# A nanobody against the GGDEF domain of DosC

Target, the GGDEF domain of the Escherichia coli diguanylate cyclase DosC: TPLSVLIIDVDKFKEINDTWGHNTGDEILRKVSQAFYDNVRSSDYVFRYGGDEFIIVLTEASENETLRTAERIRSRVEKTKLKAANGEDIALSLSIGAAMFNGHPDYERLIQIADEALYIAKRRGRNRVELWKA

Starting nanobody: EVQLVESGGGLVQPGGSLTLSCAASGSTISTYNMAWYRQAPGKKRELVAGILVLGLKLYMDSVKGRFTISRDNAKNSVYLQMNSLRAEDTAVYYCAANKKNYIGPDVDYDYWGQGTLVTVSS

Here is the predicted structure of the unmutated complex.
Amino acid sequence: TPLSVLIIDVDKFKEINDTWGHNTGDEILRKVSQAFYDNVRSSDYVFRYGGDEFIIVLTEASENETLRTAERIRSRVEKTKLKAANGEDIALSLSIGAAMFNGHPDYERLIQIADEALYIAKRRGRNRVELWKA
Amino acid sequence: EVQLVESGGGLVQPGGSLTLSCAASGSTISTYNMAWYRQAPGKKRELVAGILVLGLKLYMDSVKGRFTISRDNAKNSVYLQMNSLRAEDTAVYYCAANKKNYIGPDVDYDYWGQGTLVTVSS
């Protein structure tokens, strides 16, 4: 049974918090979380790892479904309008590393591959999905 | 309906090891996502490790390589093996259980244990 993991960082979240304050950061996390919930099934898992890092586990998802889901989430967040207290628009984006395993579950390896893919997404300019197969 | 009871806490020297146990009663935990949290004095409760129904294990960066979460469905129990303990690991450790499809630091879990104190003296 195929299993996919997405590891997701909110791009430049610390800078946004430092510039616009914790209330703005909290609103970002709410909007980002809603994008996750709107784009996963009830059988999928959303795990908030830290302040601005999330892990999504997609159960029984093909490679194409994994890519479409990750891209829907990224695109939804990129298009989200958020206003700062002074009325300025705040640009949001996500970097997403994805890994899929189609066989015997090796959960630690899957997490490791997704984390490496996330690292590459950040190095290649952020605001992008990188999917690596195990 | 589910009761969670932690045990195994105590006083240990830096570099030492402890195994925490979380025994469940009232229902089988095989269908629950399980997590260990900890709360140090003056700090917010933080996730330490989680184990999903699927068997996927998740760890905070500060404990990776030192802590191992495991589940024994036959004994209806979850364990946290803690090695290479440091002063900053001192905290009350809590076991939590959830059927919801998410785990995180601000999640309202269905069930919580009462906690077991781990003190790492240096």

The site centres on the target strand Y45–R48. The binder's CDR3 loop pairs with its backbone, while leucines in CDR2 cover target Y45 and F47 and the helix residues Y107 and I111.

All structures and binding outcomes here are computed, not measured. Numbering is sequential along each chain, and residues belong to the binder unless assigned to the target. Each round mutates the incumbent, the best design so far, and mutations carry forward only where stated.

## Round 1: L58→W/I103→L

L58 and I103 both rest on target F47, and I103 makes backbone hydrogen bonds with target V46 and R48. Predicted binding is weaker. The complex cannot be modelled reliably, so contacts offer no explanation.

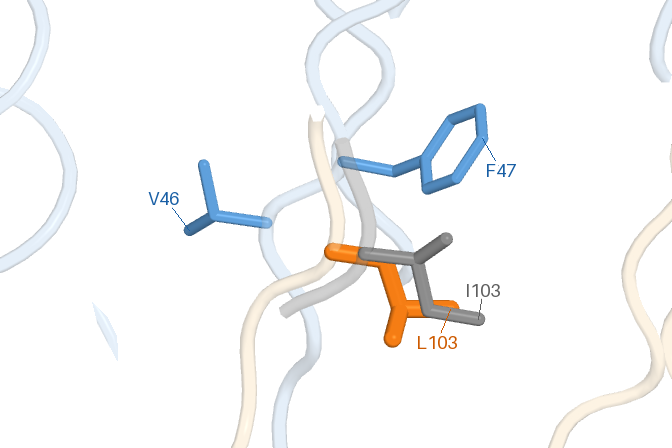
I103→L beside target V46 and F47, with the old side chain gray, the new one orange and target residues blue. Here and below, any dashes link polar atoms that lie close in one sampled model; only those that persist from model to model count as bonds in the text.

## Round 2: L54→I/L56→I

L54 touches target Y45 and hydrogen-bonds through its backbone to target Y107; L56 meets target Y107 and I111. Predicted binding is stronger, and both mutations are kept. I54 stays on target Y45 without the hydrogen bond, and I56 trades target I111 for V57. Branching nearer the backbone may suit this hydrophobic patch at one or both positions.

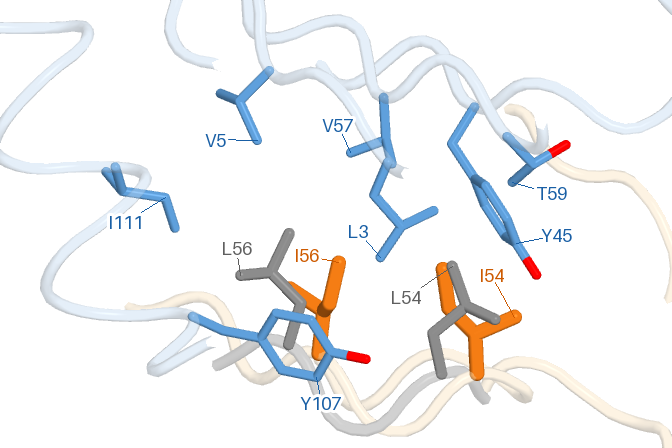
L54→I/L56→I among target Y45, V57, Y107 and I111.

## Round 3: N101→S

N101 lies against target Y45 and hydrogen-bonds to the target backbone at S42 and V46. The mutation is predicted to be harmless, but is not adopted. Serine leaves target Y45 and merely touches S42, yet retains the backbone pairing with target V46, which may matter more than the side chain.

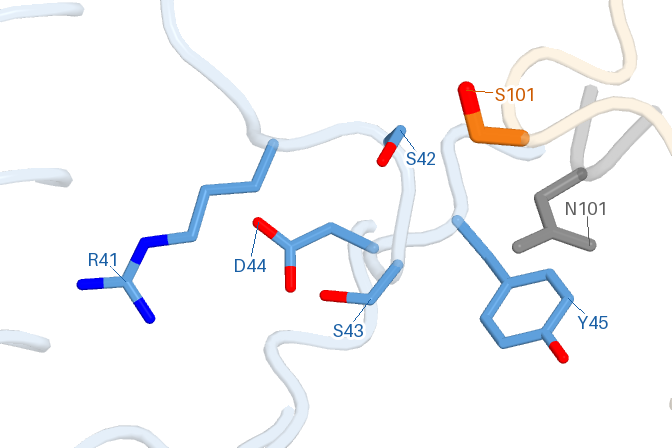
N101→S beside target R41 through Y45.

## Round 4: I103→L/Y109→A

I103 pairs with the target strand and touches its F47, while Y109, also in CDR3, has no lasting contact. This design is predicted to bind more tightly and becomes the incumbent. L103 makes the same contacts and A109 remains unengaged, leaving the gain unexplained and neither mutation singled out.

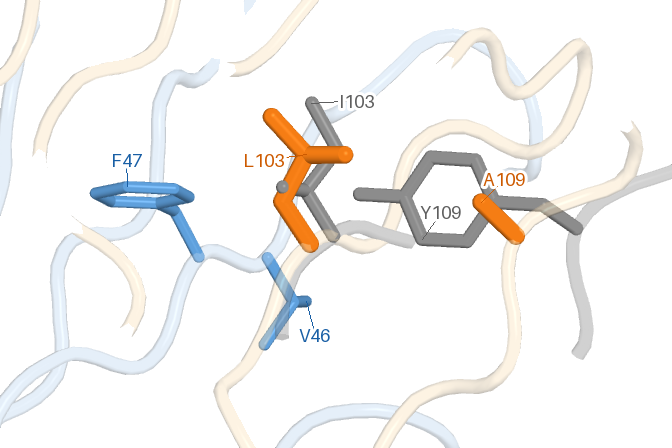
I103→L/Y109→A with target V46 and F47.

## Round 5: L58→W

L58 sits on target F47 and I55. With tryptophan, predicted binding is reduced. W58 exchanges target I55 for Y49, and L52 replaces framework L47 against target F47. The larger ring may fit awkwardly among these particular neighbours.

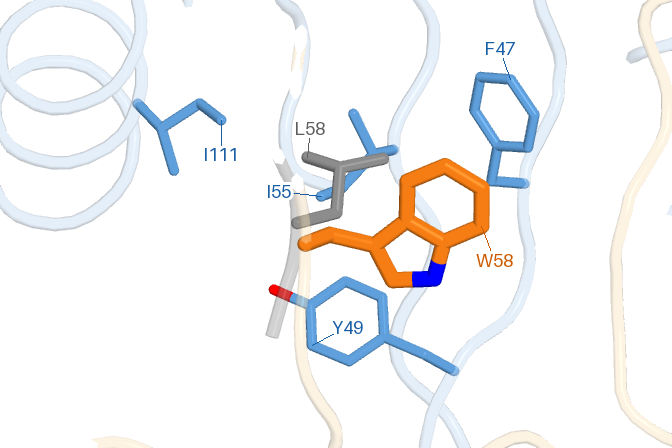
L58→W near target F47, Y49, I55 and I111.

## Round 6: N33→D/L103→I

N33, in CDR1, touches target Y45; L103 pairs with target V46 and R48. Predicted binding is far weaker. D33 keeps its contact, but I103 loses both backbone bonds and I54 leaves target Y45. Disrupted pairing, a charge against an aromatic ring, or both could be responsible.

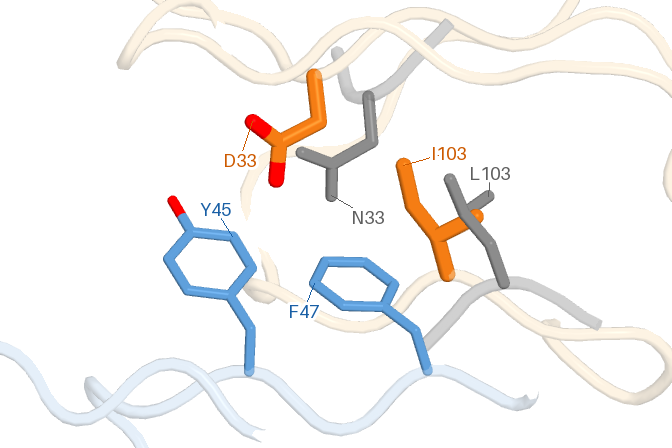
N33→D/L103→I with target Y45 and F47.

## Round 7: K57→L/L103→F

K57 only grazes target I111, whereas L103 rests on target F47. The pair is predicted to be harmful. Both replacements preserve their predecessors' contacts, but D106 loses its salt bridge to target R48 and L47 leaves target F47. Perhaps the added bulk displaces neighbours.

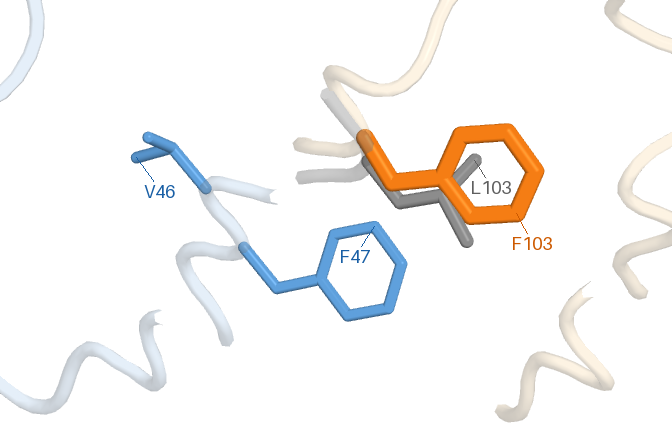
L103→F beside target V46 and F47.

## Round 8: I54→M/G55→V

I54 lies on target Y45, and G55 brushes target Y107. The variant is predicted to bind more weakly. V55 settles against target Y107, but M54 finds no stable partner and L52 also leaves target Y45. New contacts from V53 apparently fail to compensate.

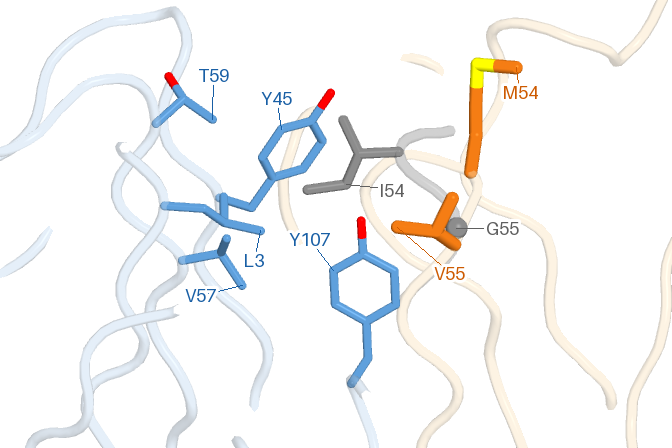
I54→M/G55→V near target Y45, V57 and Y107.

## Round 9: Y102→V

Y102, in CDR3, contacts target Y37 and V46. Predicted binding is slightly improved, and valine is kept. V102 holds only target Y37, so a large ring seems unnecessary, although the contacts do not explain the gain.

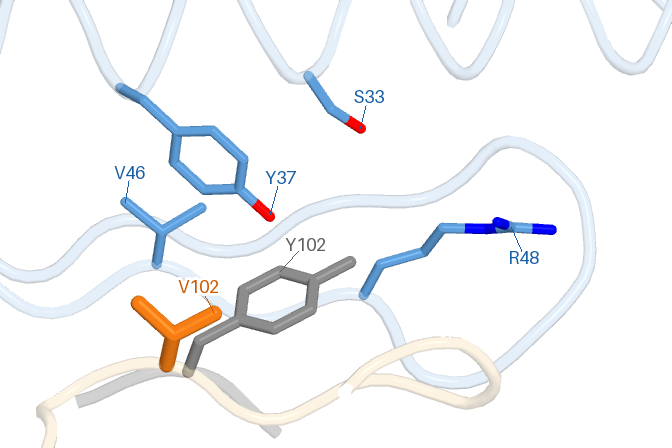
Y102→V near target Y37 and V46.

## Round 10: I54→N/L103→I

I54 covers target Y45; L103 pairs with the target strand and touches its F47. Here predicted binding is sharply reduced. Both new residues retain these contacts. Burying a polar amide at 54 may be costly, but its effect cannot be separated from that of I103.

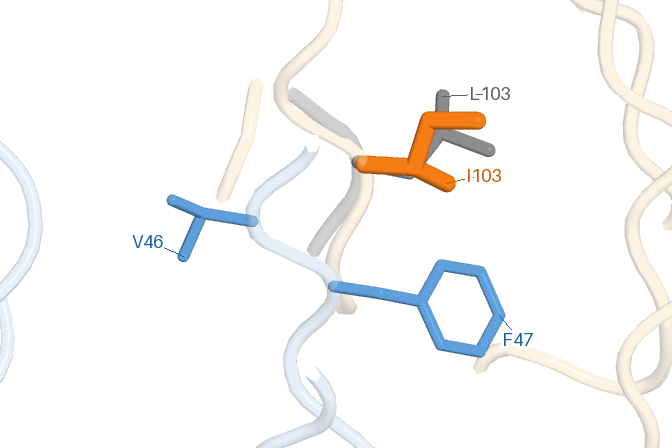
L103→I beside target V46 and F47.

## Round 11: L52→V/L58→W

L52 spans target Y45 and F47, and L58 meets target F47 and I55. Predicted binding is slightly weaker. These contacts survive and W58 adds target I111, so the small loss has no evident cause.

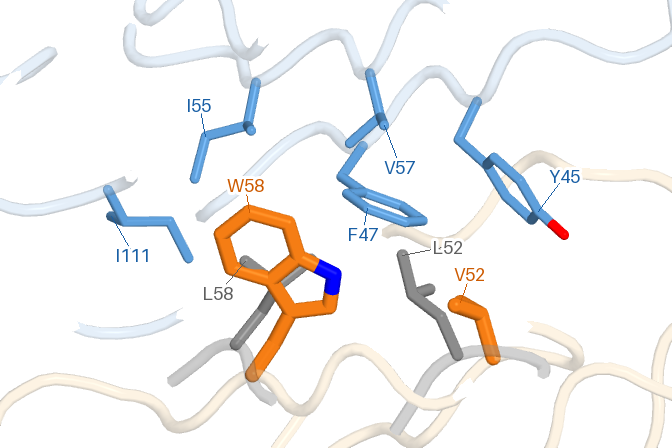
L52→V/L58→W among target Y45, F47, I55 and I111.

## Round 12: L52→M

L52 bridges the rings of target Y45 and F47. Methionine leaves predicted binding unchanged, and the incumbent stands. M52 holds both rings and reaches target V57, suggesting some latitude in hydrophobic shape.

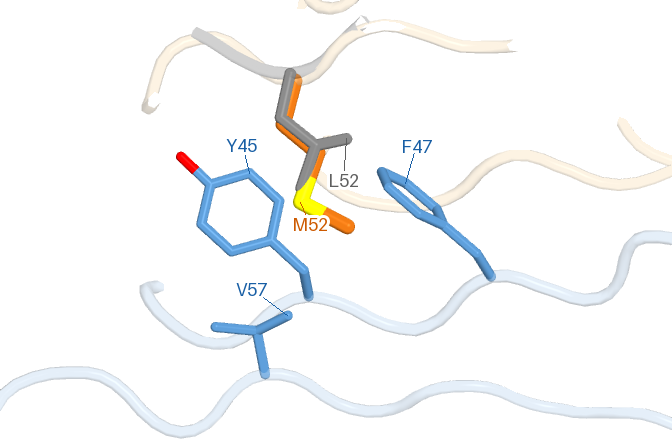
L52→M with target Y45, F47 and V57.

## Round 13: L52→M/Y59→R

L52 covers target Y45 and F47, while Y59 scarcely reaches target Y49. Together the mutations are predicted to be harmless; neither is kept. M52 again adds target V57, and R59 remains peripheral, which may be why its charge is tolerated.

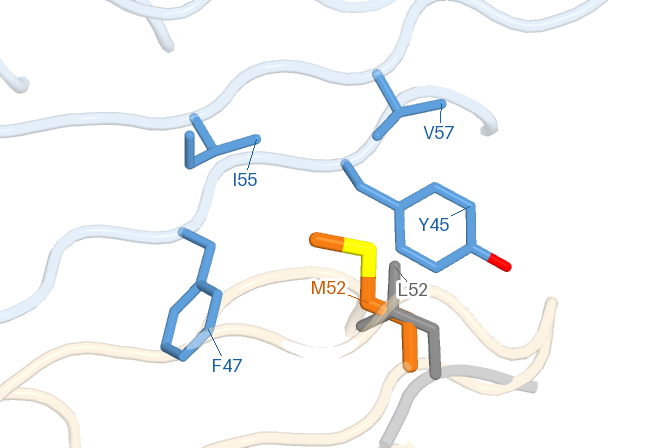
L52→M among target Y45, F47, I55 and V57.

## Round 14: I56→L

I56 touches target V57 and Y107. Predicted binding is essentially unchanged, so isoleucine stays. Leucine returns from target V57 to I111 while keeping Y107. This neutral reversal suggests that position 54 supplied the gain in round 2, though the background has since changed.

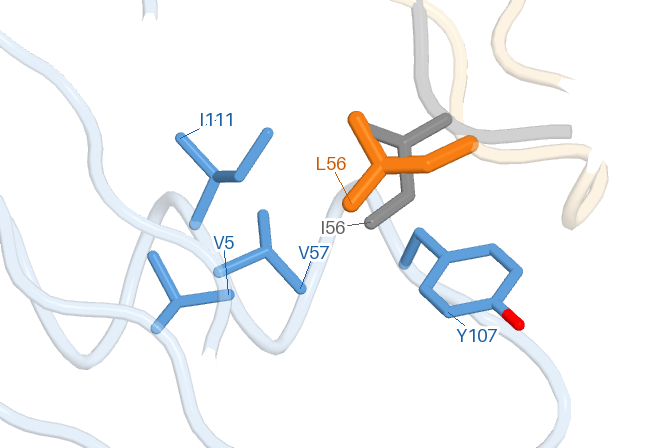
I56→L near target V57, Y107 and I111.

## Round 15: I54→D

I54 rests against target Y45. With aspartate, the design is predicted to bind far more weakly. No dependable pose emerges, but stripping water from a carboxylate to place it on a hydrophobic patch is a plausible penalty.

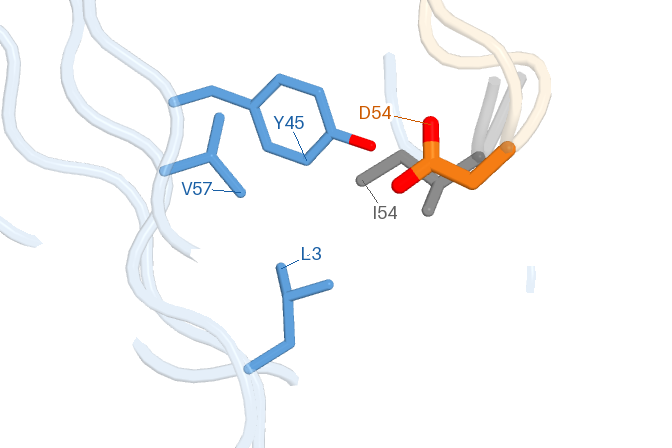
I54→D with target L3, Y45 and V57.

## Round 16: L103→I/D106→L

L103 pairs with target V46 and R48, and D106 forms a salt bridge with that arginine. The combination is predicted to be very harmful. The I103 backbone now bonds to target Y37 and V46, L106 has no steady partner, and P105 leaves target R48. Losing three links to one arginine probably contributes.

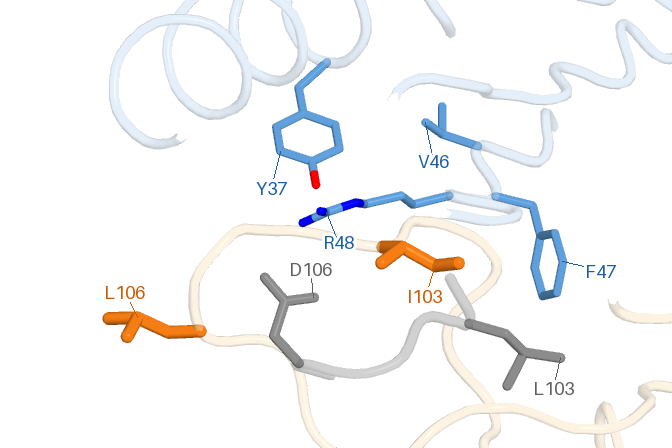
L103→I/D106→L near target Y37, V46, F47 and R48, with the old binder superimposed on the new pose.

## Round 17: L58→D/P105→F

L58 contacts target F47 and I55; P105 leans on target R48. Predicted binding is much weaker. D58 abandons target F47 for Y49, while F105 pairs with the backbone of target R48 and touches G50. Replacing hydrophobic cover with a charge may outweigh the new bonds, though losing proline's rigidity could also matter.

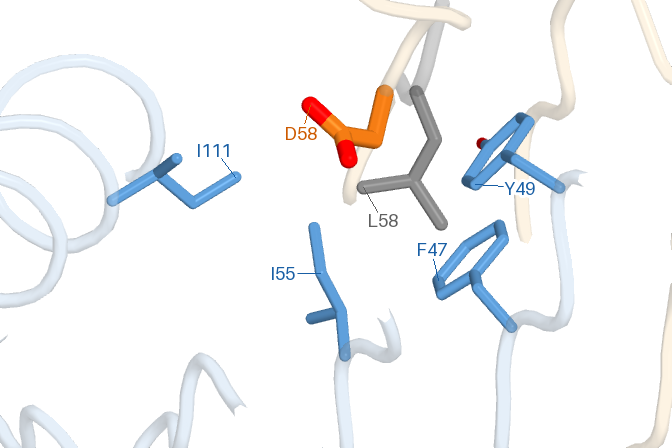
L58→D near target F47, Y49 and I55.

## Round 18: L58→W/Y59→V

L58 lies on target F47 and I55, and Y59 skims target Y49. The pair is predicted to be helpful and is adopted. W58 meets target F47 and Y49 and hydrogen-bonds to the backbone of target R48; V59 remains marginal. Framework D61 also no longer lies close to the like charge of target E53. Since tryptophan alone was unfavourable in an earlier background, valine may help the ring settle differently.

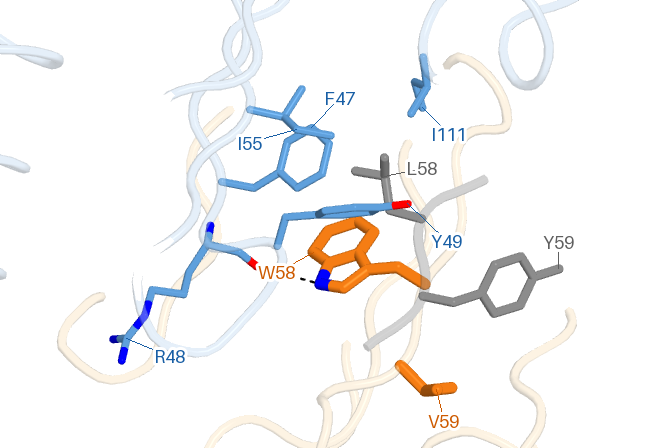
L58→W/Y59→V beside target F47, R48 and Y49.

## Round 19: W58→Y/V102→K

W58 engages target F47, R48 and Y49, while V102 touches target Y37. Predicted binding is reduced. The pose shifts, and Y58 keeps both aromatic contacts but lacks the hydrogen bond. K102 bonds to the target backbone at R41, S42 and D44, gains that may not repay the lost bond or the cost of burying lysine.

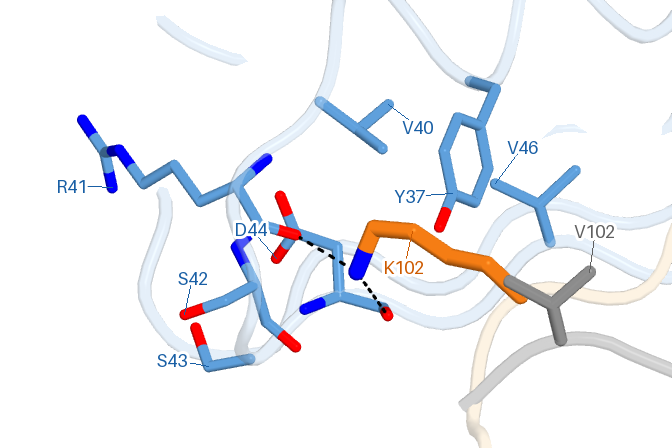
V102→K near target Y37, R41, S42 and D44.

## What the target wants

The best design comes from round 18: EVQLVESGGGLVQPGGSLTLSCAASGSTISTYNMAWYRQAPGKKRELVAGILVIGIKWVMDSVKGRFTISRDNAKNSVYLQMNSLRAEDTAVYYCAANKKNVLGPDVDADYWGQGTLVTVSS

It carries L54→I/L56→I/L58→W/Y59→V/Y102→V/I103→L/Y109→A. Predicted binding is far stronger than at the start, with moderate confidence in the modelled interface.

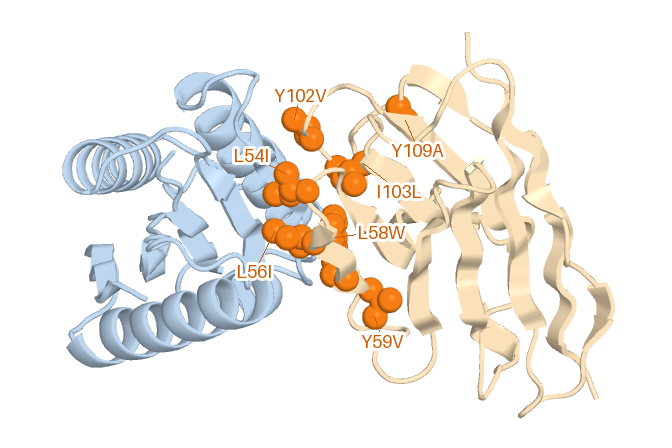
The final complex, with the target pale blue, the binder pale orange and side chains that differ from the start as orange spheres.

The predictions favor a hydrophobic CDR2 over target Y45, F47, V57 and Y107: leucine or methionine at 52, isoleucine at 54, and isoleucine or leucine at 56. Leucine serves at 58, where tryptophan is favored only alongside V59 among the combinations tried.

In CDR3 they favor backbone pairing of 101 and 103 with the target strand, using asparagine or serine at 101, valine by a small margin at 102, and probably leucine at 103, which is never varied alone. P105 and D106, which finally touch target R48 and R30 respectively, seem worth retaining, also on evidence from paired mutations.

The predictions most clearly disfavor aspartate at 54. Asparagine there, aspartate at 33 or 58, and a return to isoleucine at 103 all accompany large predicted losses in combination. Additional contacts alone do not ensure stronger predicted binding.